# A nanobody against a BON domain-containing protein

The target was a BON domain-containing protein from Planctomycetota.

Target sequence: MQEESQSTDLCDRVQASLDRIVDISDFVCEQMSEGHVTISGRVASREESLMCGITARVIPGVSRVVNRIKARRQR

Starting nanobody, numbered sequentially along the chain: EVQLVESGGGVVQPGGSLRLSCAASGSSFSTNTMAWYRQAPGKQRELVALITPAGIPASADSVKGRFTISRVNAKDTVYLQMNSLRPEDTALYYCYMLRKVGGYELPYWGQGTLVTVSS

Predicted structure:
Amino acid sequence: MQEESQSTDLCDRVQASLDRIVDISDFVCEQMSEGHVTISGRVASREESLMCGITARVIPGVSRVVNRIKARRQR
Amino acid sequence: EVQLVESGGGVVQPGGSLRLSCAASGSSFSTNTMAWYRQAPGKQRELVALITPAGIPASADSVKGRFTISRVNAKDTVYLQMNSLRPEDTALYYCYMLRKVGGYELPYWGQGTLVTVSS
């Protein structure tokens, strides 16, 4: 099955890499334009949210990240 | 021109240790995010660990607690210390640099160094 969106392959790679690095609830990745992704979801801490953005930036094909991952109330 | 040269791969028994090195040249190493990827035969290349210019590391769950990424900016070198190695860690390990060039970030890859974990 695929996804038929033009952004499916890039966001699939982003999700696969982030899932290996950080435990993320309700993860969504949208490709806004070539190389530009917006990521959202929930993580346990602010540090994990920041790491999600950094990790997305090192994924081949990603040139810009809008990071909307939210931290739960804990540190 | 950016060049990344990996070293330190080899054959090791399960439970053993190896330290991979990646020497970079041709860029301002200290401003770039560095990473290690690996690719096992028949599998897709996967991110193992990354380290920011500020030295903040992250690693995949499968290697967390066993692998440590570090960098020494004075040597233009990034390291991957691999402990408690398992057969499933067998792969070609690639150094990766996300190089800042003007307003862009461009990917660069090393040639890879082979790690084999077997009895």

All structures and binding effects here were computed and should not be taken as experimental results.

## CDR2 and its neighboring loops

In silico, p.Leu50Tyr with p.Ala58Tyr lowered affinity. The binder's Leu50 had rested against target Ile54, Thr55 and Val58, and its Ala58 against target Met51. The variant could not be placed reliably, perhaps because two aromatic rings crowded this surface, so the starting design remained the running best.

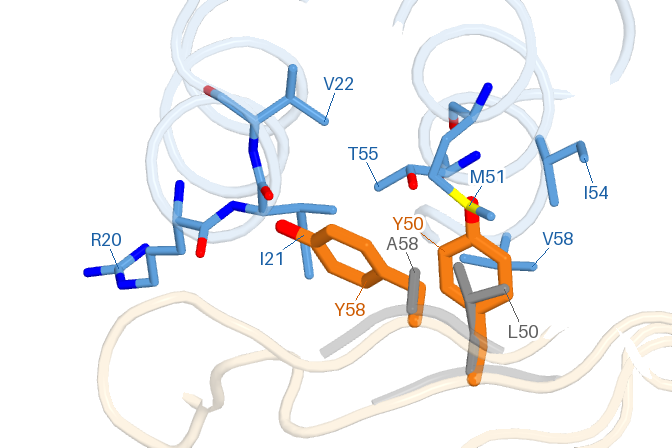
Substitutions p.Leu50Tyr and p.Ala58Tyr, overlaid on the earlier pose near target Met51, Ile54, Thr55 and Val58, with old side chains gray, new ones orange and target residues blue. These views use one predicted model apiece and draw its polar contacts as dashes; the text goes by what most predictions agree on, which may be fewer bonds.

The predicted result of p.Tyr104Gly, in CDR3, was an improvement, and it was carried forward. Neither residue made lasting contact with the target. Glycine allows more backbone conformations, which may have suited the loop, but the contacts offered no explanation.

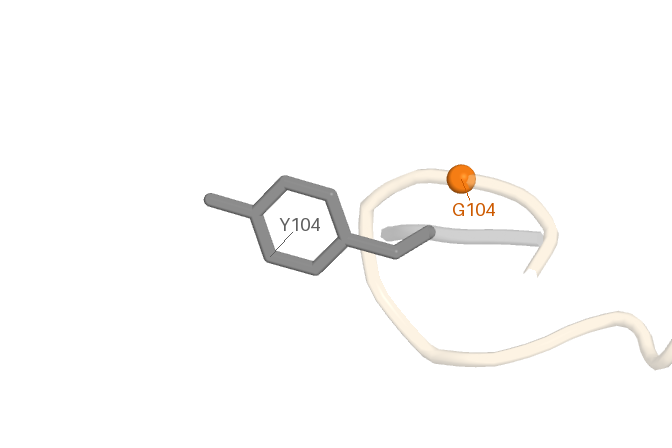
Substitution p.Tyr104Gly, with no target residue close enough to draw.

The modelled effect of p.Leu50Pro with p.Glu105Leu was highly unfavorable for binding. In the running best, binder Leu50 met target Met51, Ile54 and Thr55, while Glu105 in CDR3 formed a salt bridge with target Arg57. No dependable pose emerged, and the pair was dropped. Proline can distort a strand and leucine cannot pair with a charge, so either could have contributed.

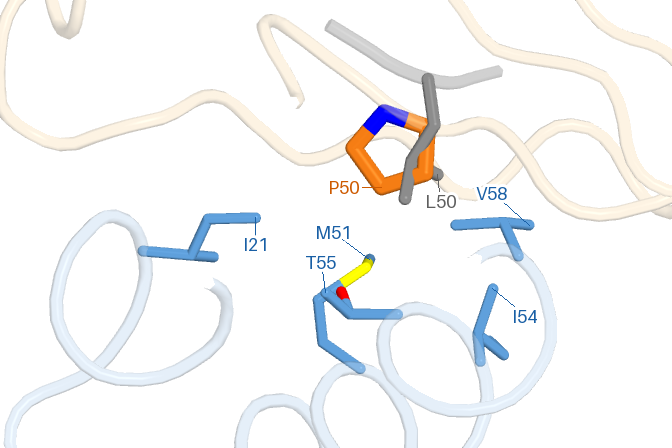
Substitution p.Leu50Pro near target Met51, Ile54, Thr55 and Val58.

Next came p.Asn32Ser in CDR1, which enhanced predicted binding and joined the running best. Neither polar side chain engaged the target consistently, so any benefit was presumably indirect.

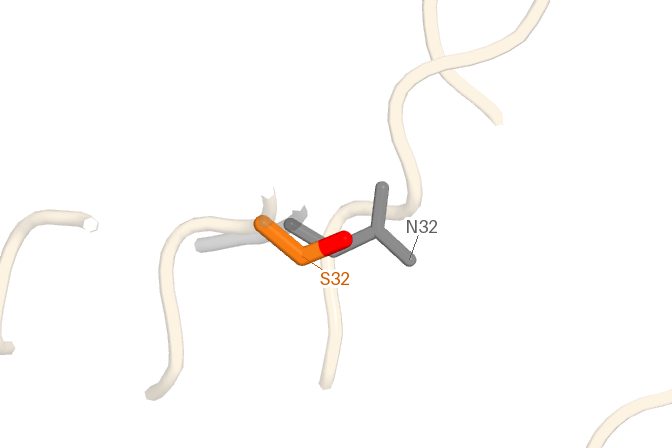
Substitution p.Asn32Ser, with no target residue within drawing range.

## The surface around target Arg57 and Val58

Following p.Thr52Ala and p.Leu98Val, the binder was predicted to bind more weakly. Position 52 in CDR2 still touched target Ile54, but the shortened residue 98 in CDR3 moved from target Arg57 to Val58. Binder Tyr96 lost its hydrogen bond to the target Val58 backbone, and binder Leu50 shifted from Ile54 toward Val58. New nonpolar contacts elsewhere apparently did not compensate, and the pair was discarded.

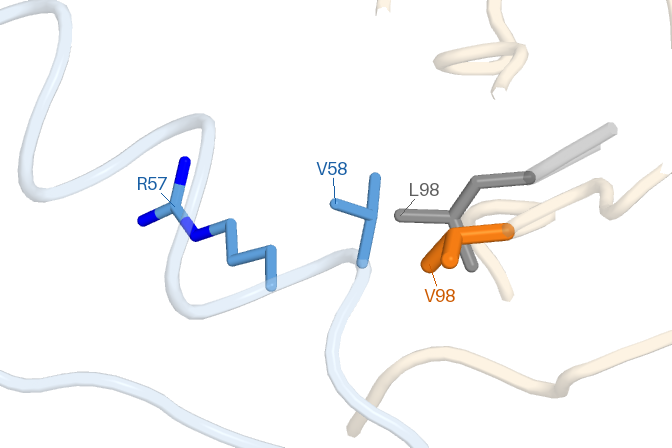
Substitution p.Leu98Val beside target Arg57 and Val58.

In silico, p.Thr33Ile in CDR1 with p.Ser59Val in CDR2 raised affinity, and both were kept. Position 33 stayed against target Val58, where a wholly nonpolar side chain was a plausible match, and binder Leu98 now reached Val58 too. Position 59 only grazed target Arg20 and Ile21, before and after. Binder Lys64 lost its hydrogen bond to the Ile21 backbone, and Glu105 packed less against Arg57. Neither substitution could be credited separately.

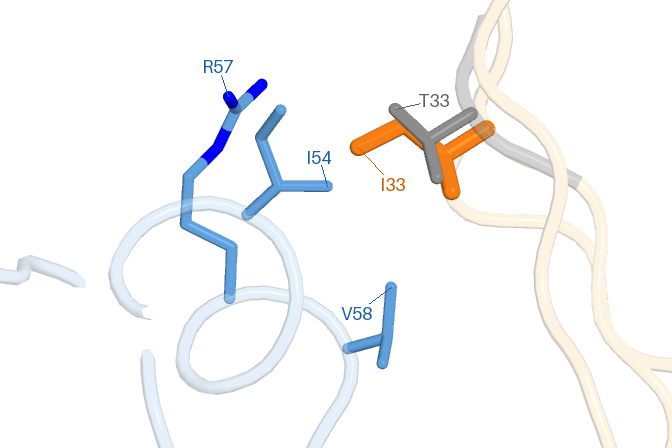
Substitution p.Thr33Ile near target Ile54, Arg57 and Val58.

The predicted result of p.Lys100Met, in CDR3, was a large setback, and lysine stayed. It had made no persistent target contact, while methionine merely brushed target Arg57. Losing the charge may have affected the loop, but the contacts did not account for so large a change.

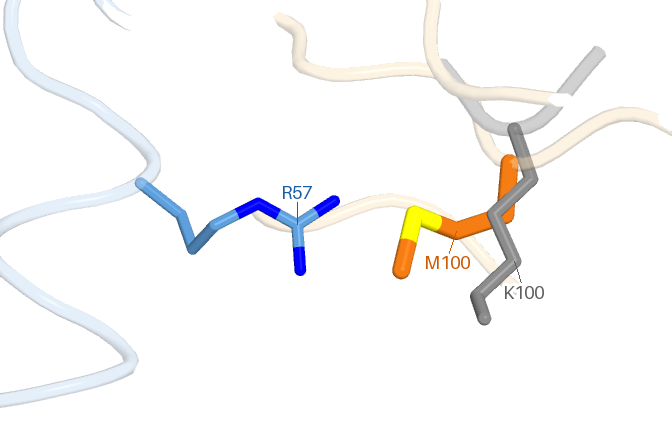
Substitution p.Lys100Met beside target Arg57.

The modelled effect of p.Ile33Val with p.Val59Ser was unfavorable for binding, leaving the running best unchanged. Binder Val33 touched target Ile54 as well as Val58, and Ser59 remained peripheral. Lys64 regained its hydrogen bond, and Glu105 gained a backbone hydrogen bond with target Arg57. However, Thr52 lost its packing on target Ile54, while Tyr96 lost its hydrogen bond and Leu98 its packing at target Val58. Those central contacts may have mattered more.

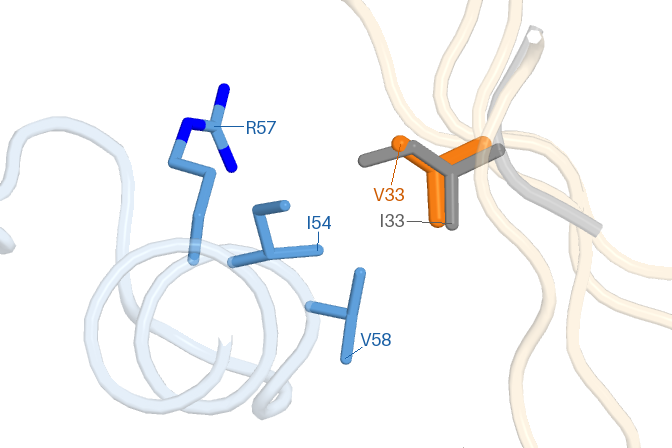
Substitution p.Ile33Val near target Ile54, Arg57 and Val58.

## CDR2 against the helix bearing target Met51

Next came p.Leu50Ser, which greatly diminished predicted binding and was rejected. Binder Leu50 had lain against target Met51 and Thr55, whereas the serine variant had no reliable pose. A small polar residue probably left this largely nonpolar surface poorly covered.

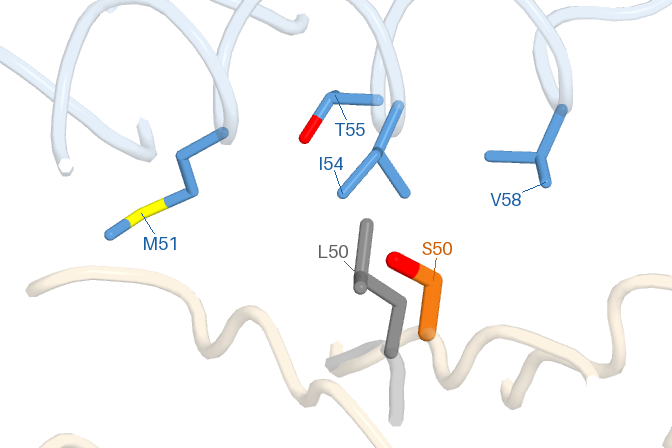
Substitution p.Leu50Ser facing target Met51, Ile54, Thr55 and Val58.

Following p.Leu50Thr and p.Thr52Leu, the binder was expected to bind far more weakly. The old residues had covered target Met51, Thr55 and Ile54, but the new pair gave no convincing placement and was dropped. Threonine may have shared serine's shortcomings at position 50, although the added bulk at 52 could also have interfered.

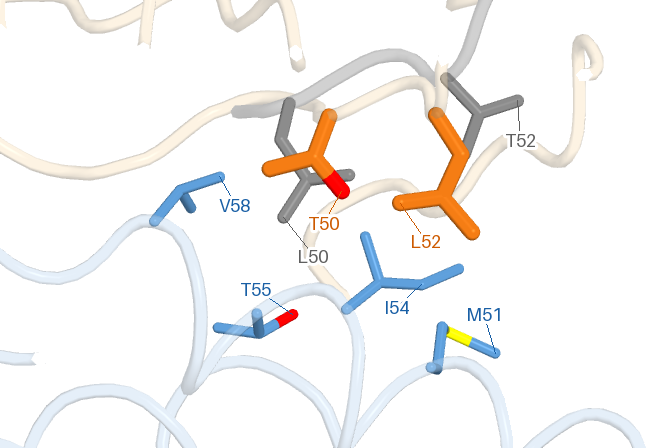
Substitutions p.Leu50Thr and p.Thr52Leu near target Met51, Ile54, Thr55 and Val58.

In silico, p.Ile56Trp raised affinity, and it entered the running best. Isoleucine at this CDR2 position had scarcely reached target Met51. Tryptophan lay against the target's Glu47, Leu50, Met51 and Ile54, so its broad indole ring probably helped by burying helix surface that the smaller residue had left exposed.

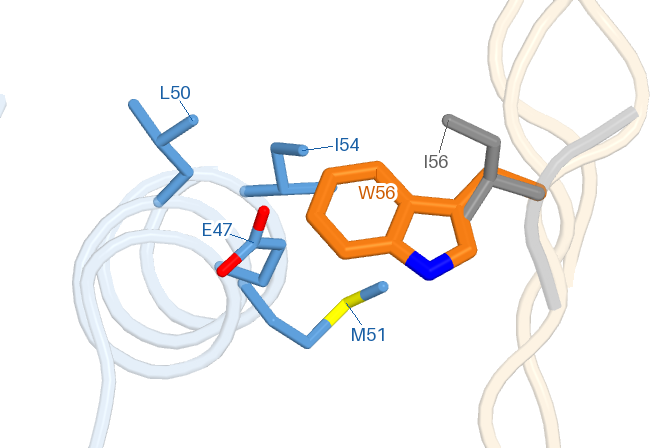
Substitution p.Ile56Trp beside target Glu47, Leu50, Met51 and Ile54.

The predicted result of p.Ile33Val with p.Ala58Val was a large setback, and neither was kept. Position 33 still met target Val58, and the valine at binder position 58 added target Ile21 to its Met51 contact. Yet framework Leu47 lost target Ile21 and Val58, while binder Leu50 exchanged Met51 for Ile54 and Val58. The branched residue at 58 may have displaced its neighbors, though its effect was not isolated.

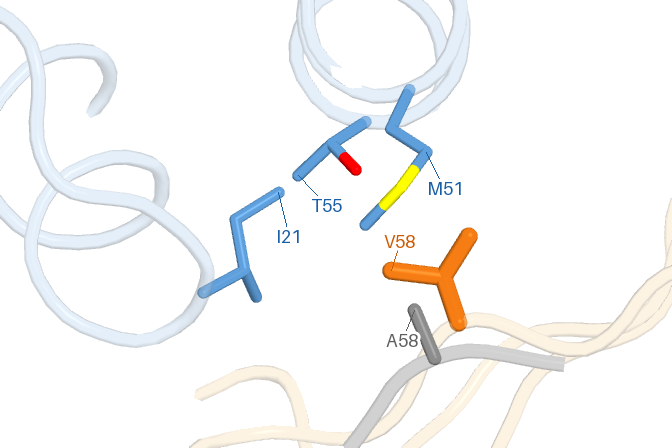
Substitution p.Ala58Val among target Ile21, Met51 and Thr55.

## CDR2 and CDR3 along target Ile54 to Val58

The modelled effect of p.Thr52Asn with p.Tyr96Asn was highly unfavorable for binding. Binder Thr52 had leaned on target Ile54, and Tyr96 on target Val58. With polar amides at both positions, probably poor partners for these hydrocarbon side chains, the pose became uncertain and the variant was discarded.

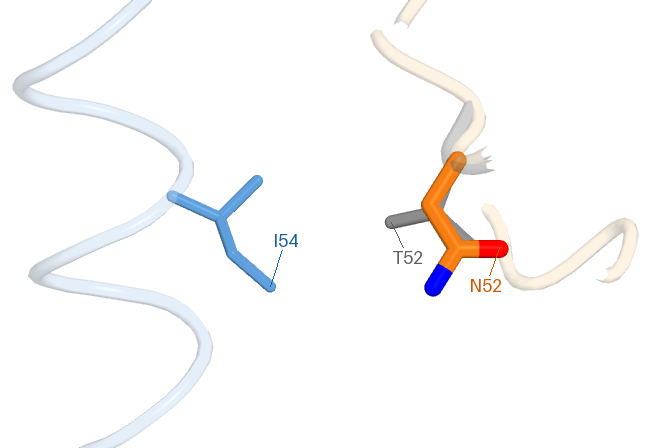
Substitution p.Thr52Asn near target Ile54, with the variant overlaid on the earlier pose.

Next, p.Thr52Asn was examined alone; it diminished predicted binding and was dropped. Asparagine only skimmed target Ile54, perhaps for want of threonine's methyl group. The milder loss suggested that p.Tyr96Asn had contributed to the previous result.

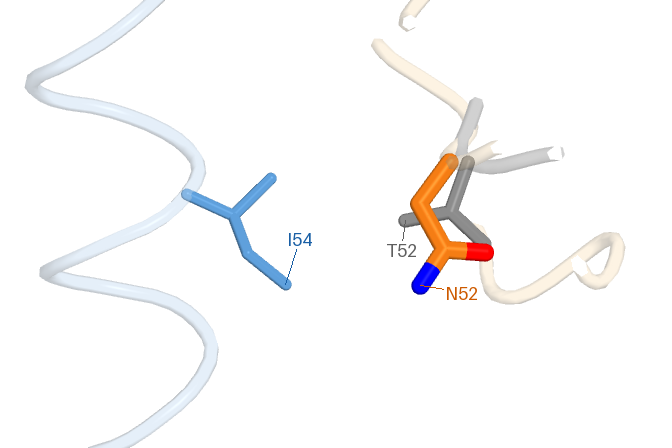
Substitution p.Thr52Asn beside target Ile54.

Following p.Tyr96Val and p.Glu105Asn, the binder was predicted to bind far more weakly. The pair removed both the ring against target Val58 and the negative charge paired with target Arg57. No trustworthy pose remained to show which mattered more, and the running best stood.

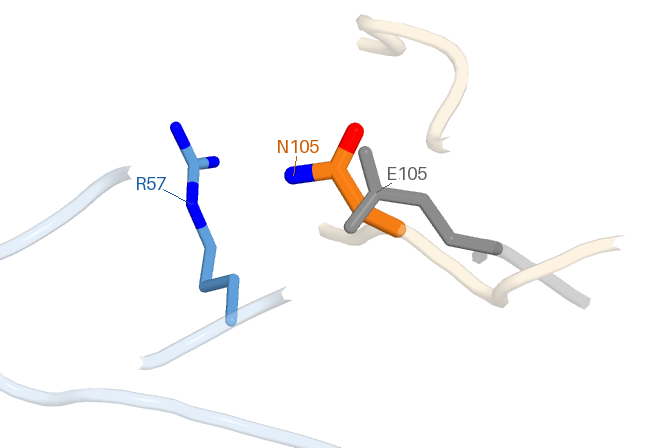
Substitution p.Glu105Asn near target Arg57.

In silico, p.Ala58Tyr with p.Tyr96Val sharply lowered affinity, and both were rejected. Binder Ala58 had fitted against target Met51, and Tyr96 against target Val58, but the variant could not be positioned with confidence. Crowding at the first site and a gap at the second were both plausible.

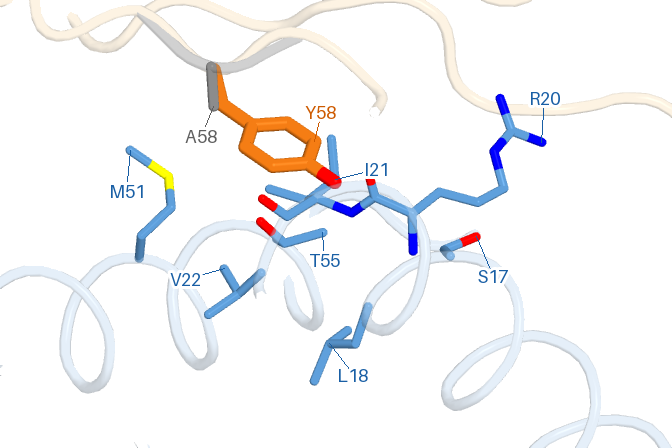
Substitution p.Ala58Tyr, overlaid on the earlier pose near target Arg20, Ile21, Met51 and Thr55.

The predicted result of p.Tyr96Leu was a large setback, so tyrosine stayed. Its contact with target Val58 gave way to an uncertain pose. Since leucine is also hydrophobic, the site seemed to need tyrosine's reach, flat ring or hydroxyl, which had hydrogen-bonded to that residue's backbone in earlier designs.

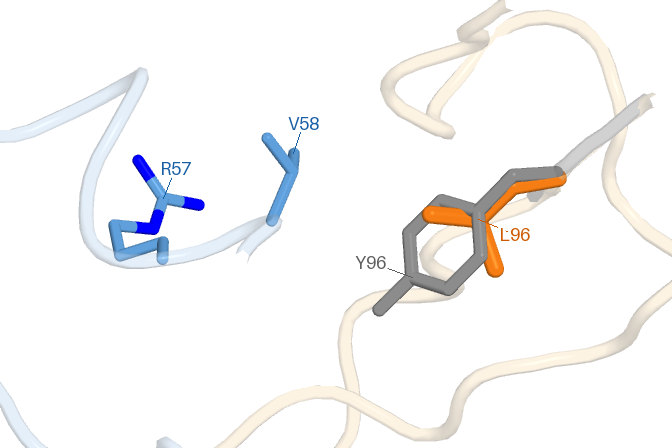
Substitution p.Tyr96Leu, overlaid on the earlier pose beside target Arg57 and Val58.

The modelled effect of p.Leu50Tyr alone was highly unfavorable for binding, and it was not kept. Where leucine had packed against target Met51 and Thr55, tyrosine lay against Ile54 and Thr55 and hydrogen-bonded to Thr55 and the Met51 backbone. Binder Leu47, however, lost target Ile21. The new hydrogen bonds apparently could not offset a poorer overall fit.

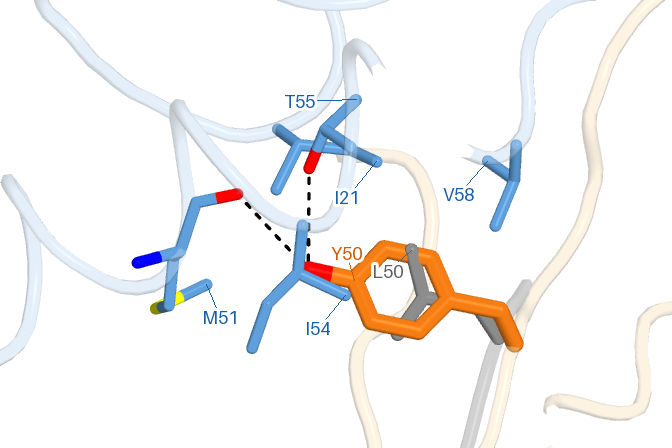
Substitution p.Leu50Tyr among target Ile21, Met51, Ile54, Thr55 and Val58.

## What the target wanted from a binder

The best design overall carried p.Asn32Ser, p.Thr33Ile, p.Ile56Trp, p.Ser59Val and p.Tyr104Gly. It had a confidently modelled interface and was predicted to bind far better than the starting nanobody.

Its sequence: EVQLVESGGGVVQPGGSLRLSCAASGSSFSTSIMAWYRQAPGKQRELVALITPAGWPAVADSVKGRFTISRVNAKDTVYLQMNSLRPEDTALYYCYMLRKVGGGELPYWGQGTLVTVSS

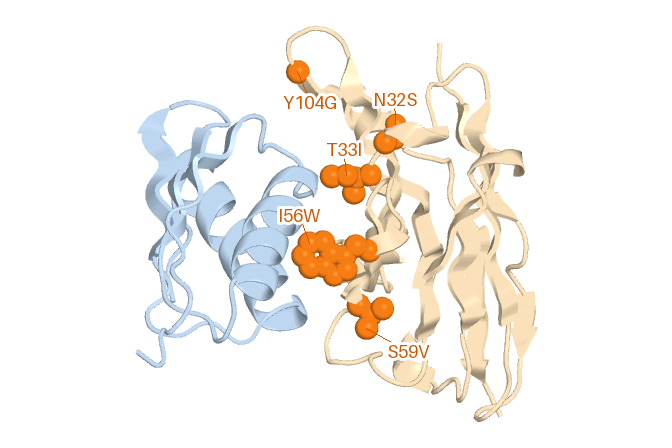
The whole final complex, with the target pale blue, the binder pale orange and side chains differing from the start as orange spheres.

The predictions favored close, largely nonpolar coverage of the target helix from Glu47 to Val58. In the binder, that meant a broad ring at 56, leucine at 50, threonine at 52 against target Ile54, and small alanine at 58 against Met51. Binder Ile33, Leu47 and Tyr96 surrounded target Val58. The preferences at 33 and 58 rested only on paired substitutions.

Polar contacts flanked this patch. Binder Glu105 formed a salt bridge with target Arg57, with Leu98 packed alongside. In the framework, which was never varied, Glu46 paired with target Arg20, Leu47 and Asp61 made backbone hydrogen bonds with it, Tyr37 bonded to the target Val58 backbone, and Trp109 covered Pro60.

Away from direct contact, the predictions favored Ser32, Gly104 and the original Lys100, for unclear reasons. They argued against small polar or aromatic residues at binder position 50, asparagine at 52 and replacement of Tyr96. More tentatively, they disfavored bulk at 58, loss of the Glu105 charge, and new contacts gained at the expense of existing packing.